# Mutating a minibinder against the PRDM6 SET domain

The target was the SET domain of human putative histone-lysine N-methyltransferase PRDM6.

Target sequence: REVCLCTSTVPGLAYGICAAQRIQQGTWIGPFQGVLLPPEKVQAGAVRNTQHLWEIYDQDGTLQHFIDGGEPSKSSWMRYIRCARHCGEQNLTVVQYRSNIFYRACIDIPRGTELLVWYN

Starting binder sequence: PPPLLPFPSFLLRSLGVVIMNDEQLIAEYGSDGLSPPPKGIDKRYLGMSKEEQERYDEQLDEELEEELRRQ

Here is the predicted structure of the unmutated complex.
Amino acid sequence: REVCLCTSTVPGLAYGICAAQRIQQGTWIGPFQGVLLPPEKVQAGAVRNTQHLWEIYDQDGTLQHFIDGGEPSKSSWMRYIRCARHCGEQNLTVVQYRSNIFYRACIDIPRGTELLVWYN
Amino acid sequence: PPPLLPFPSFLLRSLGVVIMNDEQLIAEYGSDGLSPPPKGIDKRYLGMSKEEQERYDEQLDEELEEELRRQ
């Protein structure tokens, strides 16, 4: 198993996701699981938790659709990876590949280290 | 190192998420699949306040606590 539940290093939070084995720099984690929403549906329901809502763009930079990770039964353990408190703390970055959201290791992550993502 | 906890079995059944290297990514999704980096990718620009972010993080703790209680 590559990941496990652990106590979080983020103050005030109890749980996080830690590396159960070393994760090499450049490793991909994903795709982020969620519900595909066309743009018109999001506009109609404007009050949503945007931290779960990923904007998916085509190669021209045009918005194609959203991915809503807000429903726990329709998402995955990836939703529990905590956001770093500042950019120097992260070991994962967000990458969009073939209309999917992935996290990618930006450094080697030793066994037992909490996974922390930063959004550019 | 921080203590490791059992991974809830319900979370393991979300089997669409995998950990892979470049070769595996390309085999599954094809090469040359990076999107251009548009300026609007940072979700924090979508207006969530610091308080809303903290509330959401607390909600995730509550979800995990409930899942662990089911173990």

All structures and binding outcomes described here were computed rather than measured.

Variant 1. Together, the binder mutations G16Y, L46K, Y56K and E63D were predicted to be neutral relative to the starting design. In helix 3, the shorter D63 kept the salt bridge to target R79 but lost a hydrogen bond to target Y80, while K56 lost one to target H52. Loop positions 16 and 46 remained peripheral.

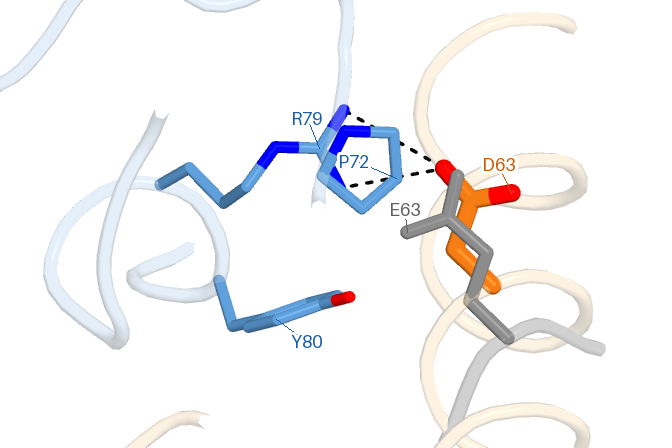
E63D is shown beside target P72, R79 and Y80, with the old side chain gray, the new one orange and target residues blue. Throughout, dashed lines are the polar contacts of just the one model drawn; only those that persist from model to model count as bonds in the text.

Variant 2. E65F was expected to reduce affinity. The glutamate in helix 3 had both packed against target Y15 and hydrogen-bonded to it. Phenylalanine preserved only the packing, suggesting that the polar bond mattered.

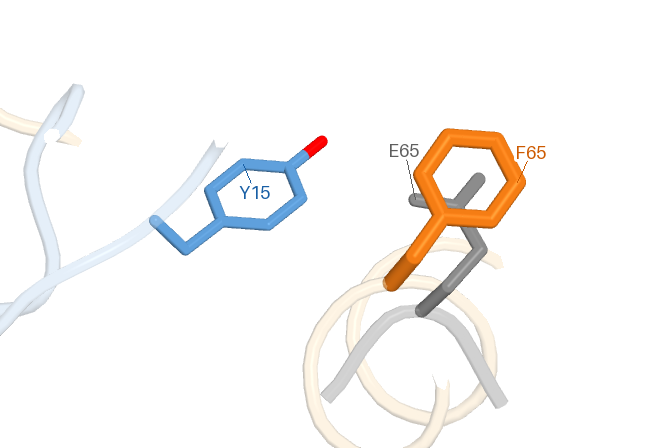
E65F is shown beside target Y15.

Variant 3. L34I left predicted binding about the same. This loop residue still lay against target Y97 and now reached target V95, an extra hydrophobic contact that apparently added little.

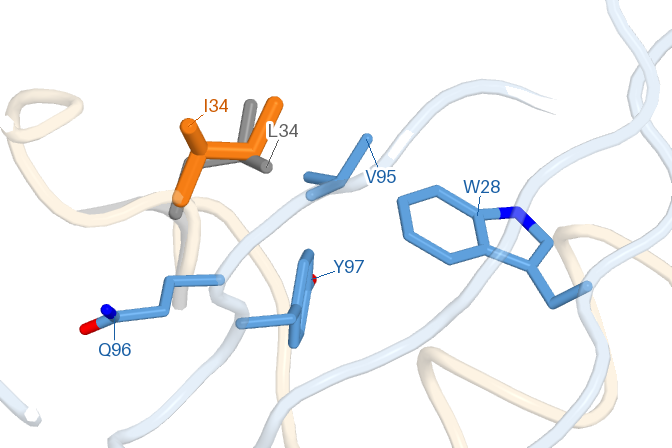
L34I is shown with target W28, V95, Q96 and Y97.

Variant 4. V17L was predicted to weaken binding. The longer loop side chain retained contact with target G30, W77 and M78 and added S76, while binder I19 lost its packing against target I29. The added bulk may have disturbed the adjoining binder strand.

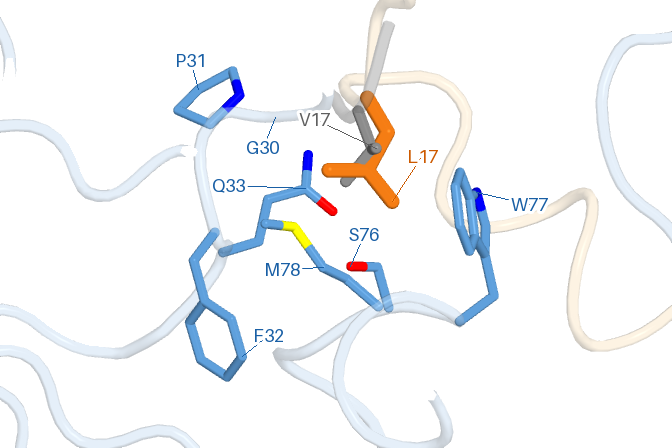
V17L is shown among target G30, S76, W77 and M78.

Variant 5. With G33W, expected affinity was essentially unchanged. The loop gave up backbone hydrogen bonds to target Y97 and R98, but tryptophan packed against target D58, Q59 and R98 and hydrogen-bonded to Q59. The gains and losses plausibly cancelled.

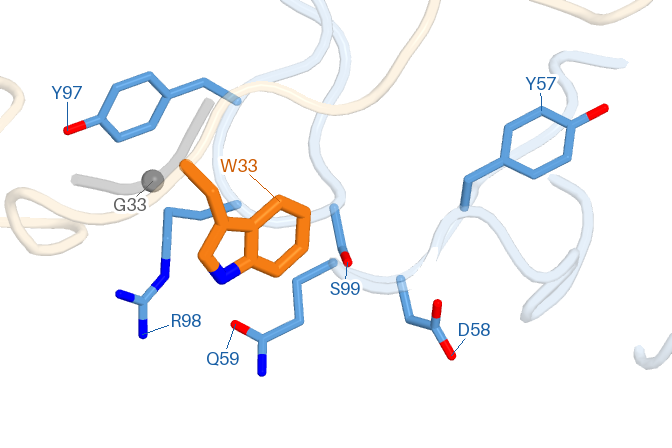
G33W is shown with target D58, Q59, Y97 and R98.

Variant 6. The combination of S14T, D22L, P36Q and L64I was predicted to be neutral. In helix 3, I64 covered target L5, Y15 and Y80 as leucine had. In helix 2, L22 forfeited a hydrogen bond to target W28 and a salt bridge to target R104, perhaps offset by a new backbone bond between binder Q36 and target Q96.

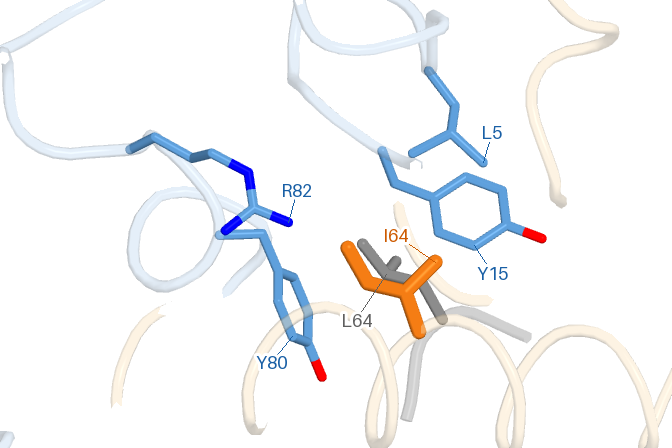
L64I is shown with target L5, Y15, Y80 and R82.

Variant 7. By the model, S14E made the design neither more nor less likely to bind. The loop serine had hydrogen-bonded to the backbone of target S75 and rested against target S76. Glutamate found no lasting partner, so those contacts appeared dispensable.

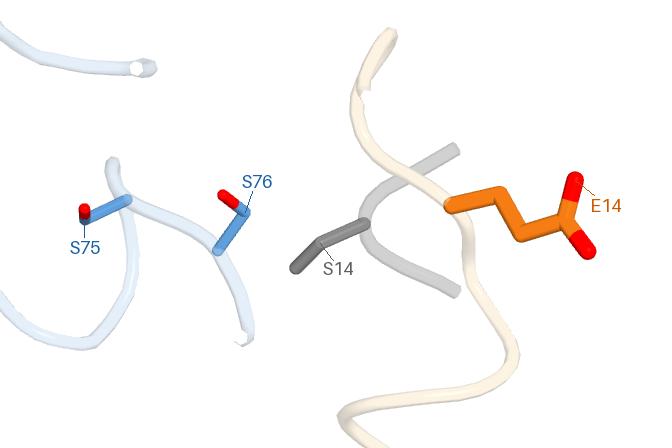
S14E is shown near target S75 and S76.

Variant 8. L4T, L5V, V18N and D22W together were predicted to be strongly deleterious. Previously, binder L4 had packed against target C4, binder L5 and V18 had paired with the target backbone at L5 and G30, and binder D22 had engaged target W28 and R104. The mutant could not be placed reliably, so its contacts and the mutation responsible remained unknown.

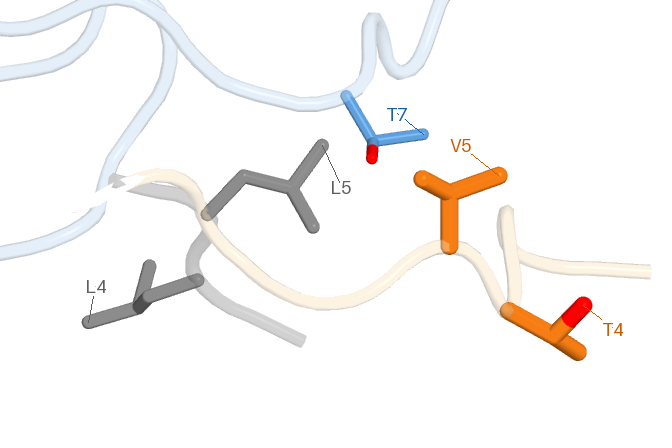
L5V and L4T are shown near target T7, with the old binder laid onto the new pose.

Variant 9. P3R was predicted to strengthen binding slightly, and this variant replaced the starting design as the current lead. In the N-terminal loop, proline had only grazed target C6 and T7, whereas arginine formed backbone hydrogen bonds with T7. Proline lacks an amide hydrogen, so the benefit may have come from the backbone rather than the charge.

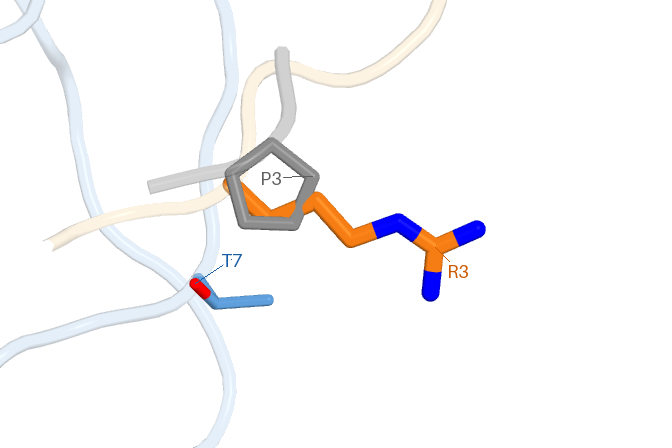
P3R is shown beside target T7.

Variant 10. Adding V18K, I26E, S31P and K43A to the current lead had little effect on expected affinity. Binder K18 and P31 retained backbone bonds to target G30 and R98, respectively, and position 26 stayed marginal. Loop residue 43 moved from target W54 and E55 to Q51 and H52, apparently an even exchange.

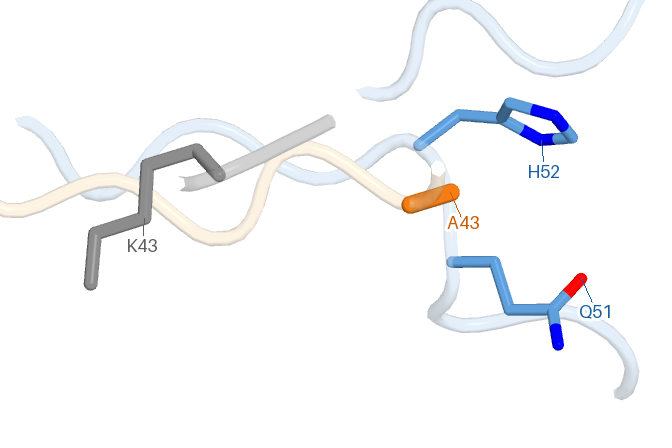
K43A is shown with target Q51 and H52, with the old binder laid onto the new pose.

Variant 11. I19K was predicted to be neutral. This strand residue gained a salt bridge to target E2 and traded packing against target I29 for T27. The new charge pair may merely have compensated for the lost hydrophobic contact.

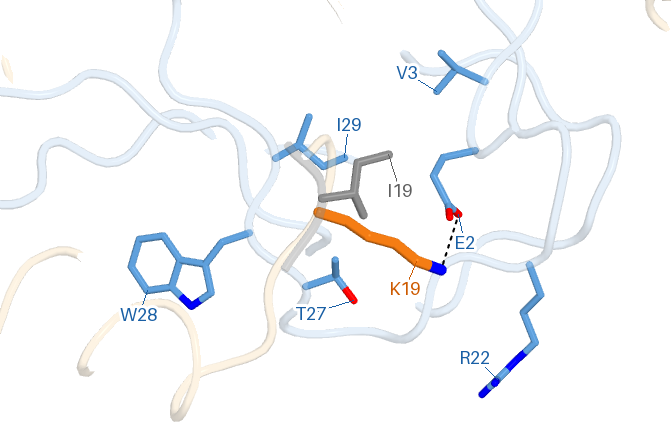
I19K is shown with target E2, T27 and I29.

Variant 12. A design carrying R3E, L4F, L34R and I41P was expected to bind about as well as the current lead. Binder E3 kept the bonds to target T7 despite the charge reversal, consistent with a backbone role. Binder F4 reached target R111 and G112, but R34 approached the similarly charged target R104, possibly cancelling a gain. Binder P41 made no persistent contact.

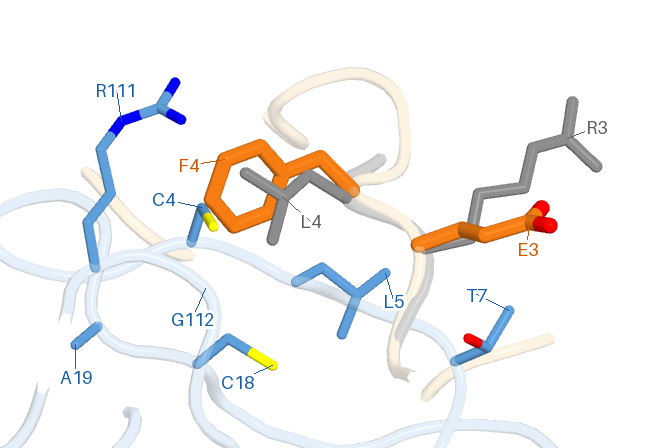
L4F and R3E are shown with target C4, T7, C18, R111 and G112.

Variant 13. With L4G, F7K, Y29N and S35P, the design was far less likely to bind, by the model. No reliable pose emerged, leaving only the old contacts as clues. Binder L4 and F7 had packed against target C4, and binder Y29 against target Y97, R98 and F102, while binder S35 had paired with the backbone of target Q96. Removing hydrophobic side chains or introducing proline could each have contributed.

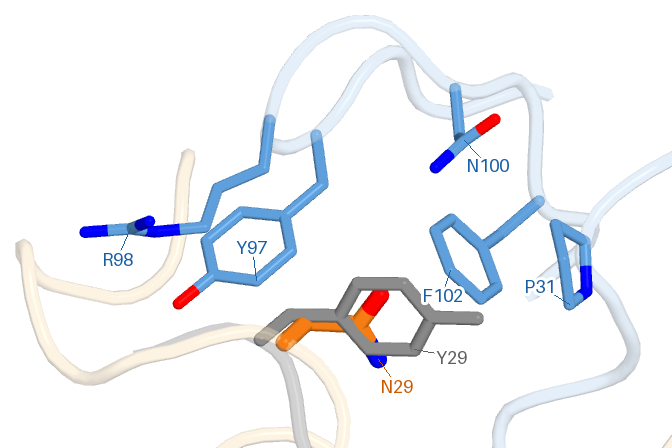
Y29N is shown with target P31, Y97, R98 and F102.

Variant 14. G30L, I41F, L60A and L68V were together predicted to weaken binding greatly. Although binder F41 gained packing against target W54, E55 and I101, the smaller residues in helix 3 largely withdrew from target Y80, L5 and Y15. Replacing the flexible loop glycine may also have displaced binder Y29, which lost contact with target Y97 and R98. These effects could not be separated.

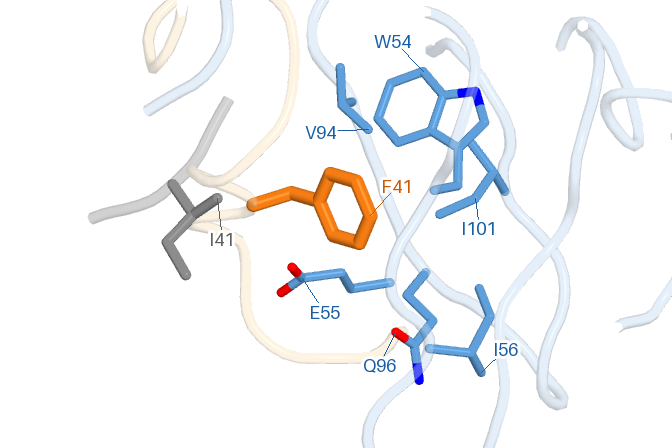
I41F is shown with target W54, E55 and I101, with the old binder laid onto the new pose.

Variant 15. L11F made no appreciable difference to predicted affinity. The ring in helix 1 kept contact with target W77 and added target V3, C4 and I17. Binder F7 meanwhile lost contact with target C4, so packing may simply have been redistributed.

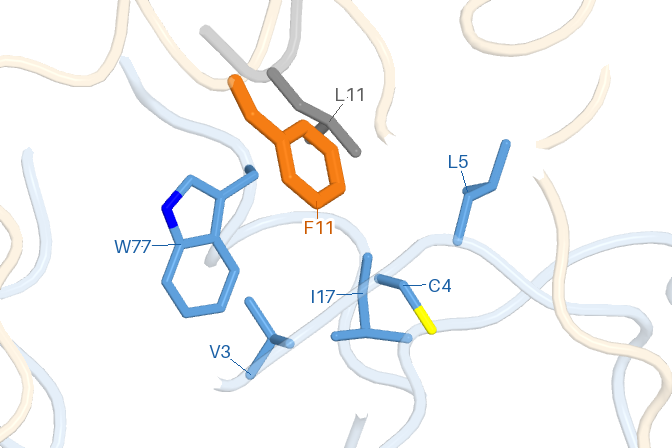
L11F is shown with target V3, C4, I17 and W77.

Variant 16. The set L4F, V18Y, I41P and R44S was expected to enhance affinity, and all four mutations joined P3R in the current lead. Binder F4 extended its packing from target C4 and C18 to R111 and G112, and binder Y18 kept the strand's bond to target G30. Loop residues P41 and S44 had no stable partners, the latter losing arginine's bond to the backbone of target I81. Because L4F and I41P had also appeared in the neutral variant 12, the contacts did not clearly explain the gain.

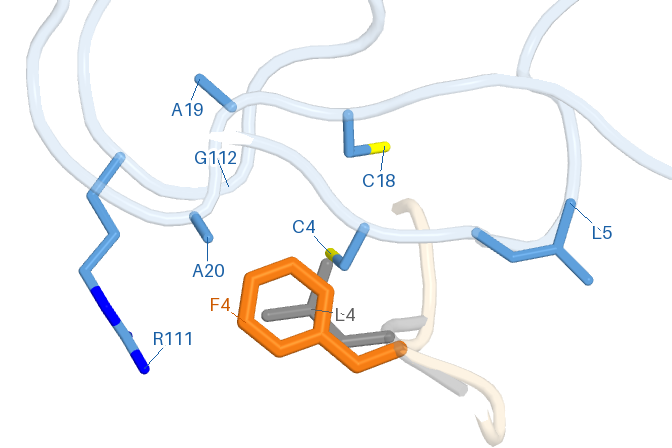
L4F is shown with target C4, C18, R111 and G112.

Variant 17. E58R was predicted to be slightly beneficial and was carried forward. The glutamate in helix 3 had made no steady contact, and arginine only brushed target L13, although neighbouring binder Q59 gained a hydrogen bond to target Q51. The effect may therefore have been indirect.

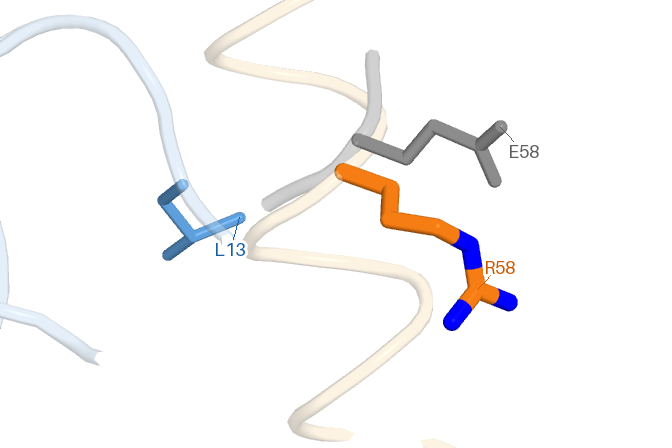
E58R is shown near target L13.

The best design overall was variant 17, carrying P3R, L4F, V18Y, I41P, R44S and E58R. It was expected to be a far stronger binder than the starting design, and its interface was modelled with moderate confidence.

Final binder sequence: PPRFLPFPSFLLRSLGVYIMNDEQLIAEYGSDGLSPPPKGPDKSYLGMSKEEQERYDRQLDEELEEELRRQ

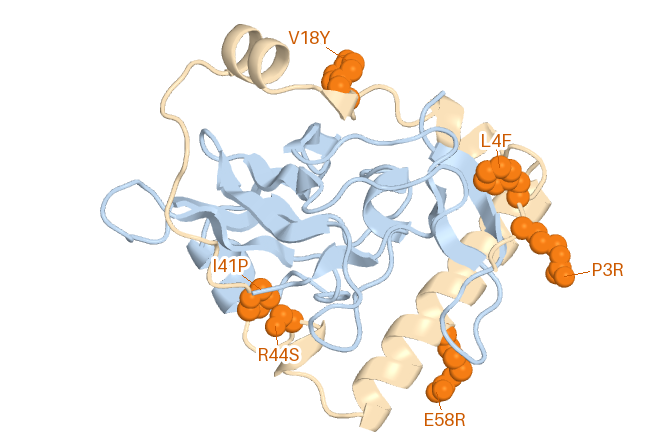
The final complex is shown with the target pale blue, the binder pale orange and the side chains that differ from the start as orange spheres.

Against this target, the predictions favored a binder held by backbone hydrogen bonds with hydrophobic packing alongside. At the binder's N-terminus, that meant a residue other than proline at position 3 to pair with target T7, and large hydrophobic side chains at positions 4 and 5. Binder positions 18 and 20 paired with target G30 and W28, and valine was preferred to leucine at nearby position 17.

Further along, the best design retained aromatic Y29 against target Y97, R98 and F102, followed by a loop whose G30 and S35 supplied backbone bonds. In helix 3, it kept leucines 60, 64 and 68 for packing, acidic D57, D61 and E63 opposite target R82 and R79, and E65 as a hydrogen-bond partner for target Y15.

Binder positions 11, 14, 19, 33 and 34 each tolerated a substitution without predicted benefit, even where contacts were added. The predictions argued against replacing the polar E65 with phenylalanine, and most strongly against combinations that trimmed hydrophobic contacts while also altering residues that bonded to the target through their backbone.